Mutating a minibinder against an ester cyclase

The target was an ester cyclase, or possibly one domain of it. Its site was a largely hydrophobic stretch of β-sheet, bordered by charged residues, loops and helices, with a strand edge available for backbone pairing.

Target sequence: MSTDENKLLVRDFVGRVINDRDLDAAHTYVAEDVVEQVPFPGQGPGLSGLKDVLRGLFVAFPDMHWTIDEQMAEADKVLTRFTWTGTHDGEFFGVPASGRTVSVWGMVIDRIEHGRIKDTRILMDALGLMRQVGA

Starting minibinder, 64 residues: MSKKFLKNLLEAAKDIYDFVKENPDASFWSPNEKDSKSFQILVLKAMLKKLQEQIDELEEELKQ

The binder began with two helices laid across the site and a short strand between them, paired with target Gln71 and Ala73. Every structure and binding outcome described here was computed, not measured. Each trial mutated the incumbent, meaning the best binder so far.

Trial 1 was Leu9Arg/Ile16Lys, in the first helix. Leu9 had touched target Val38 and Leu123, and Ile16 had sat among target Leu79, Met107, Ile109 and Leu123. Computed binding went down sharply. The binder could no longer be placed with confidence, probably because two positive charges had been put against a greasy surface that offered them no partners.

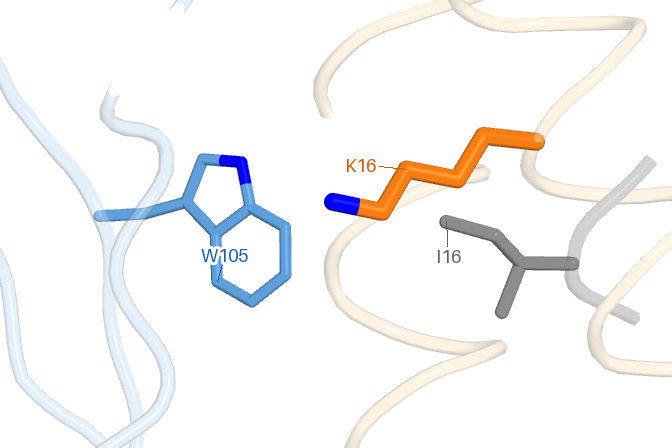
Ile16Lys near target Trp105, with the old binder laid onto the new pose; in the close-ups, old side chains are gray, new ones orange and target residues blue. These views use one predicted model apiece and draw its polar contacts as dashes; some don't hold up in repeat predictions, and the text doesn't count them.

Trial 2 made Trp29Phe/Pro31Asp. Trp29, on the binder's strand, had lain against target Lys7, Arg11, Ile68 and Gln71, while Pro31 only grazed target Ile68 and Asp69. Predicted binding was much weaker, and no reliable pose emerged. The smaller ring may have underfilled the tryptophan's site, and the aspartate may have been repelled by target Asp69.

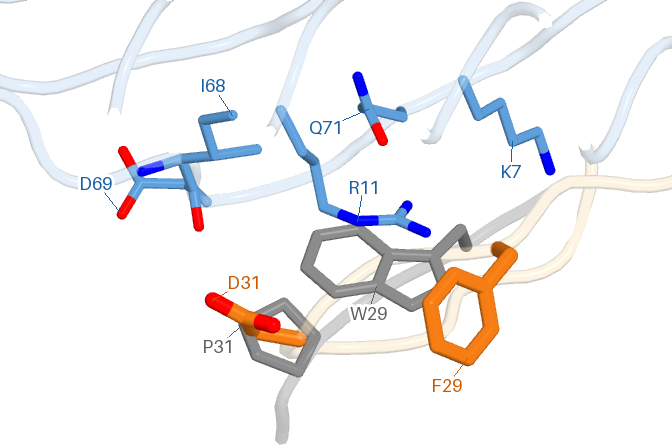
Trp29Phe/Pro31Asp with target Lys7, Arg11, Ile68, Asp69 and Gln71.

Trial 3 put Lys50Gln/Gln54Glu into the second helix. Lys50 had rested on target Leu123, and Gln54 had no lasting partner. The variant scored above the incumbent and replaced it. Gln50 still touched Leu123 and Glu54 remained free, so the contacts did not explain the gain. A less positive helix may have suited the nearby target arginines.

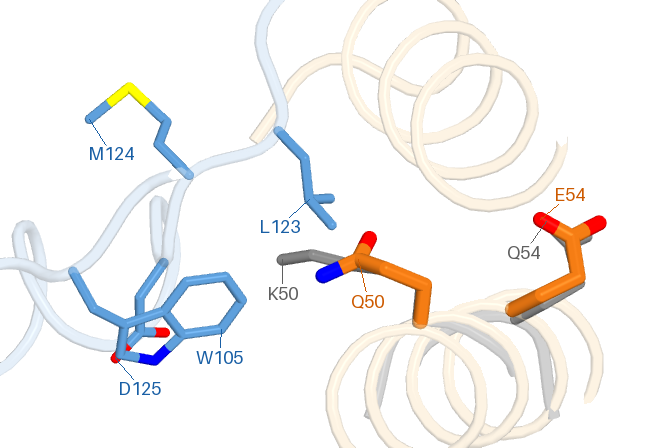
Lys50Gln/Gln54Glu with target Trp105, Leu123, Met124 and Asp125.

Trial 4 changed the strand with Ser27Phe/Trp29Glu. Ser27 had hydrogen-bonded to target Lys7 and paired with the backbone of Ala73, while Trp29 paired with target Gln71. The mutations were predicted to diminish binding greatly, and the placement became uncertain. Crowding at position 27, loss of the broad ring at 29, or both could have disrupted the strand pairing.

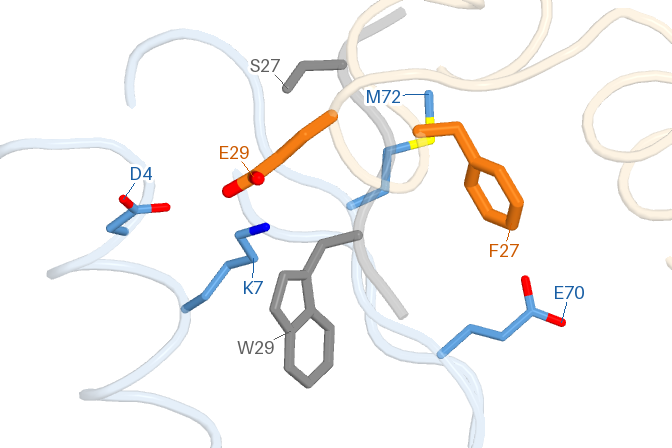
Ser27Phe/Trp29Glu with target Asp4, Lys7, Glu70 and Met72, the old binder overlaid on the new pose.

Trial 5 was Ala13Ser/Phe28Tyr. Ala13 had touched target Leu123, and Phe28 had covered target Glu70 and Met72. This pair came out behind in the prediction. Ser13 kept its contact, and Tyr28 hydrogen-bonded to target Glu70 and, through its backbone, Lys7, but left Met72. Binder Lys34 also lost its salt bridge to Glu70. The new polar bonds may not have repaid the cost of partly burying hydroxyl groups.

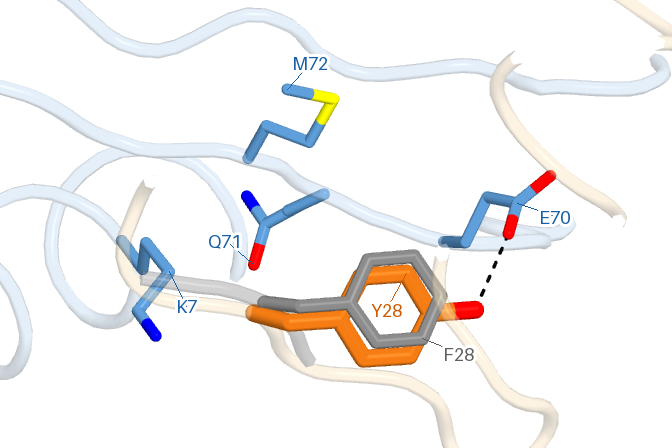
Phe28Tyr among target Lys7, Glu70, Gln71 and Met72.

Trial 6 introduced Ile16Leu/Phe19Asn. Ile16 had occupied the hydrophobic center of the site, and Phe19 had spanned target Met72, Ala73, Glu74, Lys77, Leu79 and Ile109. Computed binding went far down, with no dependable arrangement of the complex. Trading a large ring for a small amide seemed the likelier cause, although the different branching of leucine could have contributed.

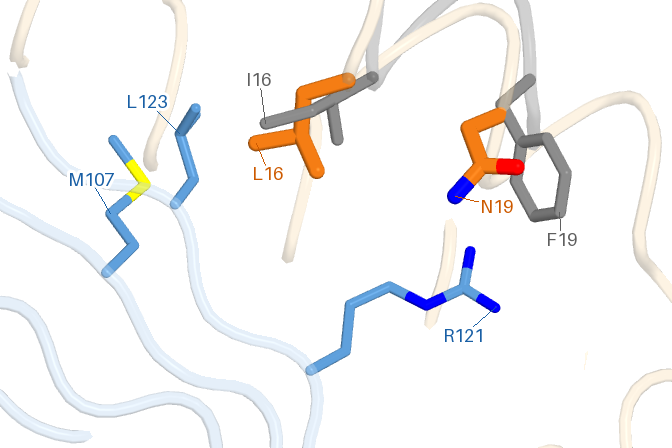
Ile16Leu/Phe19Asn with target Met107, Arg121 and Leu123, the old binder superimposed on the new pose.

Trial 7 altered two loop residues with Asn23Tyr/Pro31Arg. Asn23 had touched target Glu74, and Pro31 had brushed target Ile68 and Asp69. Predicted binding was stronger, and both mutations were carried forward. Tyr23 stayed against Glu74. Arg31 reached target Thr67, hydrogen-bonded to the Ile68 backbone, and made both a salt bridge and a backbone pairing with Asp69. Extending the hold on this acidic strand edge plausibly helped, though the tyrosine's share was not isolated.

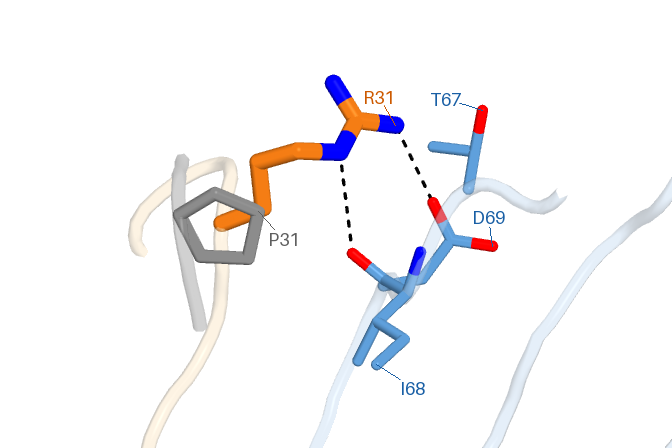
Pro31Arg beside target Thr67, Ile68 and Asp69.

Trial 8 was Phe19Trp/Ser27Asp. Phe19 had filled the patch around target Met72 and Leu79, and Ser27 had bonded to target Lys7 and Ala73. The design scored far below the incumbent. Trp19 kept the same neighbors, and Asp27 formed a salt bridge with Lys7 but also sat near target Asp4. Binder Asn8, Ala12 and Ile16 lost contacts. Repulsion between the aspartates, or a first helix displaced by the larger ring, could have been responsible.

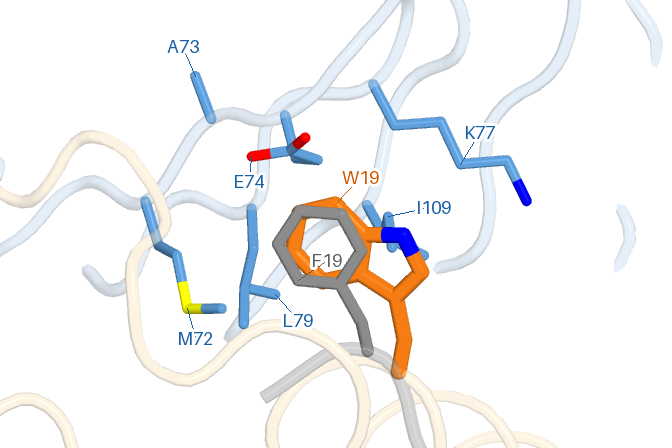
Phe19Trp with target Met72, Ala73, Glu74, Lys77, Leu79 and Ile109.

Trial 9 made Trp29Phe/Arg31Asp. Trp29 had nestled between the target's strand edge and its Lys7 and Arg11, and Arg31 had been salt-bridged to target Asp69. Computed binding went down steeply. As in trial 2, the combination of Phe29 and Asp31 gave no trustworthy pose. Here it probably turned an attraction into a repulsion, besides shrinking the ring.

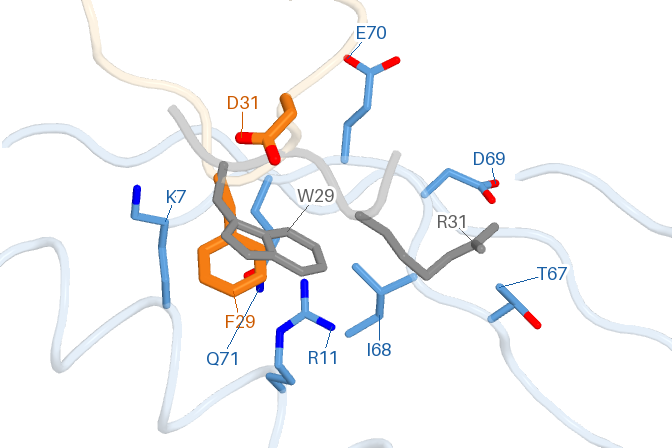
Trp29Phe/Arg31Asp with target Lys7, Arg11 and Thr67 through Gln71.

Trial 10 tested Phe28Leu/Leu42Gly. Phe28 had leaned on target Glu70 and Met72, and Leu42 on target Arg81. The variant came out far behind in the prediction. Leu28 kept Met72 and made a backbone hydrogen bond to target Lys7 but lost Glu70, while Gly42 had no steady partner. Both mutations removed packing surface, and glycine may also have loosened the second helix.

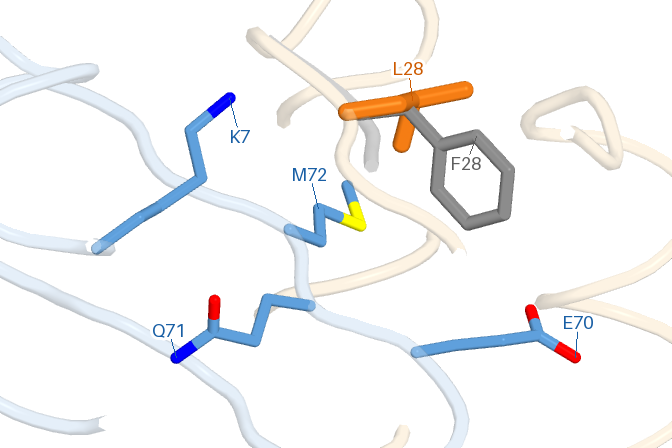
Phe28Leu with target Lys7, Glu70, Gln71 and Met72.

Trial 11 was Tyr23Asn/Arg31Lys. Tyr23 had touched target Glu74, and Arg31 had engaged target Thr67, Ile68 and Asp69. Predicted binding was weaker. Asn23 still met Glu74, and Lys31 retained the backbone pairing but lacked the Asp69 salt bridge and the Ile68 hydrogen bond. This suggested that arginine's forked head offered more than charge alone, though removing the tyrosine ring may also have mattered.

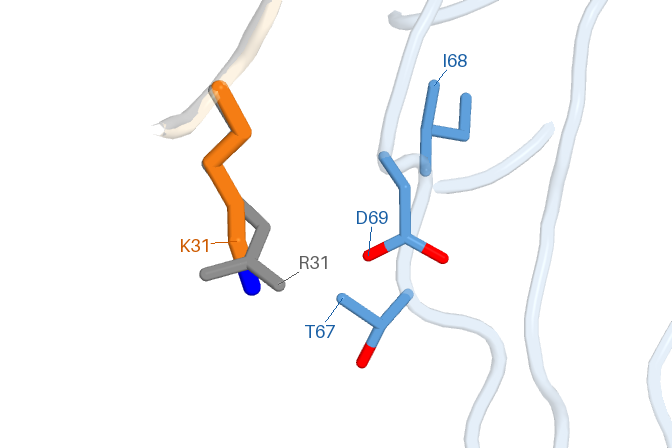
Arg31Lys beside target Thr67, Ile68 and Asp69.

Trial 12 changed both helices with Phe5Tyr/Ala46Asp. Phe5 had touched target Val38 and Ala126, and Ala46 had faced target Trp105 and Met107. Computed binding went up markedly, and this design became the incumbent. Tyr5 now lay along target Pro39, Phe40 and Pro41, while Asp46 formed a salt bridge with target Arg81. Binder Val20 also reached target Met72. Aromatic rings stack well on prolines and a carboxylate complements arginine, so either mutation could have driven the gain.

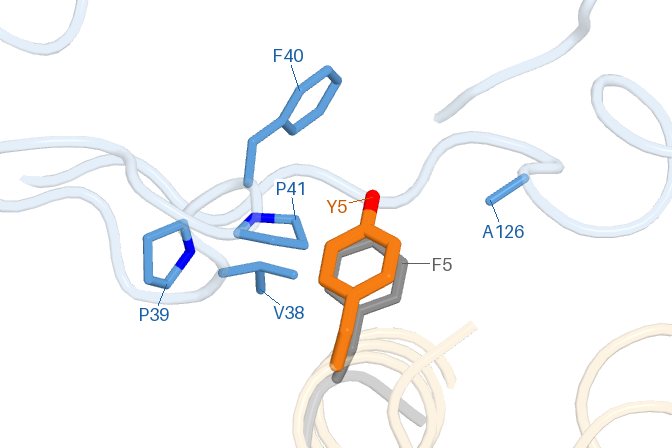
Phe5Tyr with target Val38, Pro39, Phe40, Pro41 and Ala126.

Trial 13 introduced Trp29Gln/Glu57Leu. Trp29 had contacted target Lys7, Arg11, Ile68, Glu70 and Gln71. Glu57 had touched target Leu127 and bridged to Arg131, while lying close to the like-charged Asp125. The pair was predicted to diminish binding severely, and the model settled on no convincing pose. Any relief of repulsion was apparently outweighed by losing the ring, the salt bridge or both.

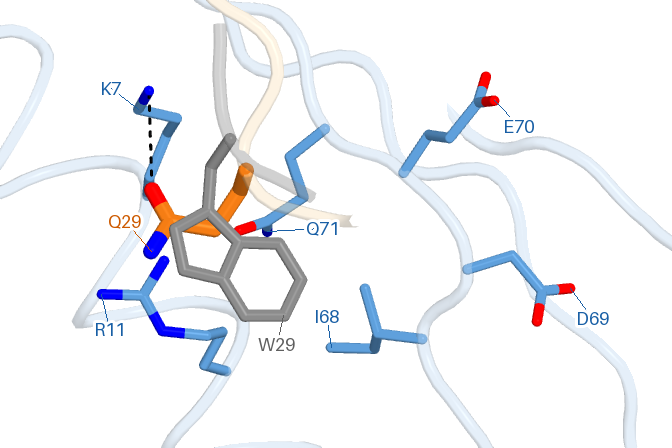
Trp29Gln with target Lys7, Arg11 and Ile68 through Gln71.

Trial 14 was Phe28Ile/Val43Ser. Both old residues had touched target Glu70, and the Phe28 backbone had bonded to target Lys7. The variant scored below the incumbent. Ile28 contacted target Met72 instead, Ser43 hydrogen-bonded to Glu70, and binder Ser27 lost some contacts with target Thr3, Asp4 and Ala73. The smaller side chains may have supported the binder's strand less well.

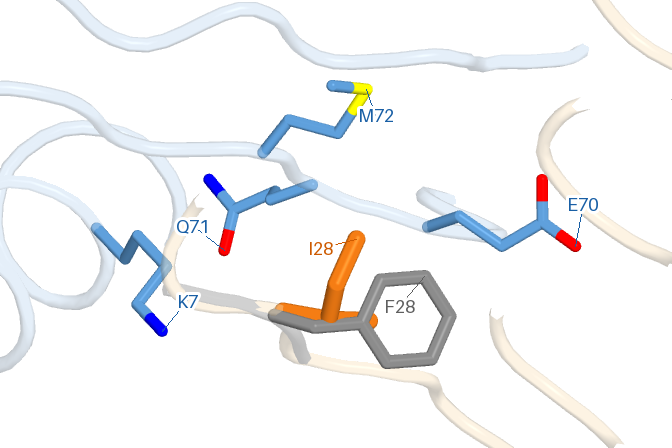
Phe28Ile among target Lys7, Glu70, Gln71 and Met72.

Trial 15 combined Phe19Trp/Arg31Lys. Phe19 had touched target Met72, Glu74, Lys77, Leu79 and Ile109, and Arg31 had run along target Thr67 to Asp69. Predicted binding was far weaker, and the pose shifted. Trp19 hydrogen-bonded to Glu74 and reached target Val78 but left Met72, as did binder Val20 and Ala26. Lys31 made no lasting contact. The bulkier ring may have pushed the binder aside while lysine held the strand edge less firmly.

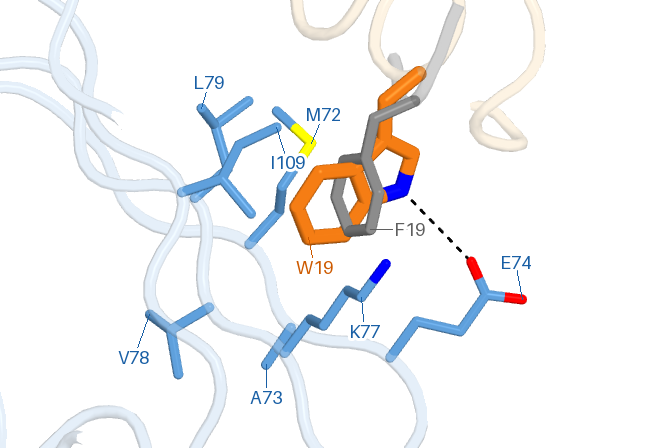
Phe19Trp with target Met72, Glu74, Lys77, Val78, Leu79 and Ile109.

Trial 16 made Tyr23Asn/Trp29Gln. Tyr23 had rested on target Glu74, and Trp29 had stretched from the target's strand edge to its Lys7 and Arg11. Computed binding went down a long way. Asn23 kept Glu74. Gln29 preserved the backbone pairing with target Gln71 and hydrogen-bonded to Lys7, but gave up Arg11, Ile68 and Glu70. Hydrogen bonds probably could not substitute for the broad face of tryptophan, although position 23 had changed too.

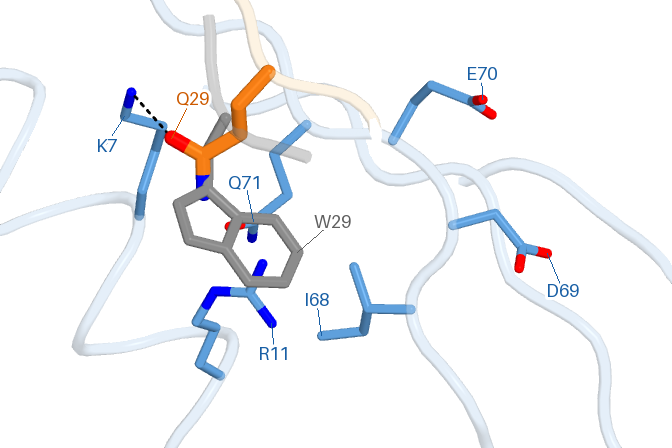
Trp29Gln beside target Lys7, Arg11, Ile68, Asp69, Glu70 and Gln71.

Trial 17 was Tyr5Phe/Ser27Phe. Tyr5 had lined target Pro39 to Pro41, and Ser27 had hydrogen-bonded to target Thr3, Asp4, Lys7 and the Ala73 backbone. The design came out far behind in the prediction and could not be positioned reliably. Earlier incumbents had tolerated Phe5, so the likelier problem was a bulky ring in serine's polar niche.

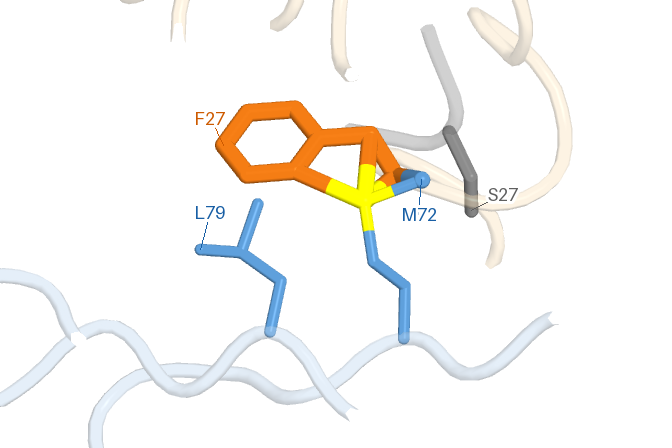
Ser27Phe with target Met72 and Leu79, the old binder overlaid on the new pose.

Trial 18 put Gln50Met/Leu51Glu into the second helix. Gln50 had hydrogen-bonded to target Arg81 and touched Trp105 and Met107, and Leu51 had also met target Met107. The variant scored far below the incumbent. Neither new residue held a steady contact, and contacts along the binder's first helix changed as well. Methionine presumably could not replace the amide's hydrogen bond, and glutamate was probably a poor match for Met107.

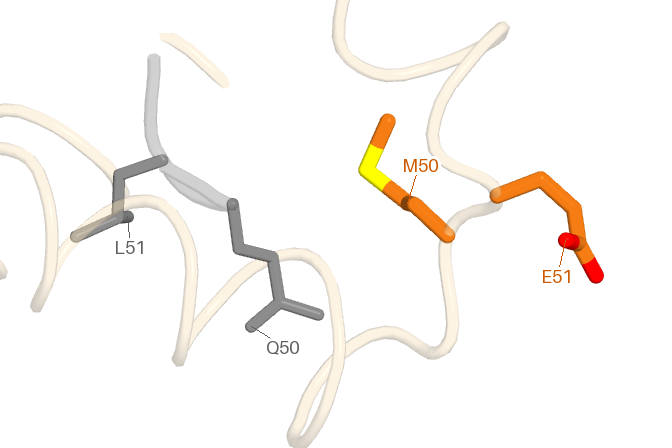
Gln50Met/Leu51Glu, with the old binder laid onto the new pose and no target residue near enough to draw.

The best design overall was the one from trial 12, carrying Phe5Tyr/Asn23Tyr/Pro31Arg/Ala46Asp/Lys50Gln/Gln54Glu. Its predicted binding was far stronger than that of the start, and its interface was modelled with confidence.

Final sequence: MSKKYLKNLLEAAKDIYDFVKEYPDASFWSRNEKDSKSFQILVLKDMLKQLQEEIDELEEELKQ

Its second helix met the target differently from the starting one. Binder Phe39, Leu42, Lys49 and Glu53 had left the interface, while Met47, Leu51, Glu54, Glu57, Leu58 and Glu61 had joined it. Binder Arg31 kept its backbone pairing with target Asp69, though no longer the salt bridge.

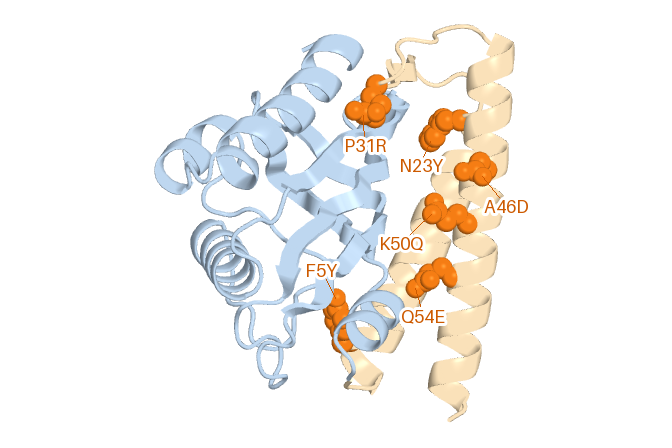
The whole final complex, with the target pale blue, the binder pale orange and the side chains that differ from the start as orange spheres.

Because mutations came in pairs, preferences at single positions remained inferences. The predictions favored a hydrophobic face on the binder's first helix, with Leu9, Ile16 and Phe19 covering target Val38, Met72, Leu79, Met107, Ile109 and Leu123. They also favored a strand paired with the target's sheet edge, carrying a small, neutral, polar Ser27, an aromatic Phe28 and a broad Trp29, followed by Arg31 beside target Asp69. On the second helix, they favored an acidic Asp46 and a hydrogen-bonding Gln50 facing target Arg81, with a hydrophobic Leu51 on target Met107. Tyrosines at binder positions 5 and 23 accompanied gains at the rim.

The predictions disfavored pairs that put charge on the hydrophobic face, replaced Trp29 or Phe28, made position 19 bulkier or small and polar, placed a ring or an acid at 27, used aspartate or lysine at 31, or put glycine in the second helix. New hydrogen bonds often failed to rescue designs that had lost packing. What the predictions favored was keeping the hydrophobic and aromatic contacts intact and adding complementary polar groups around them.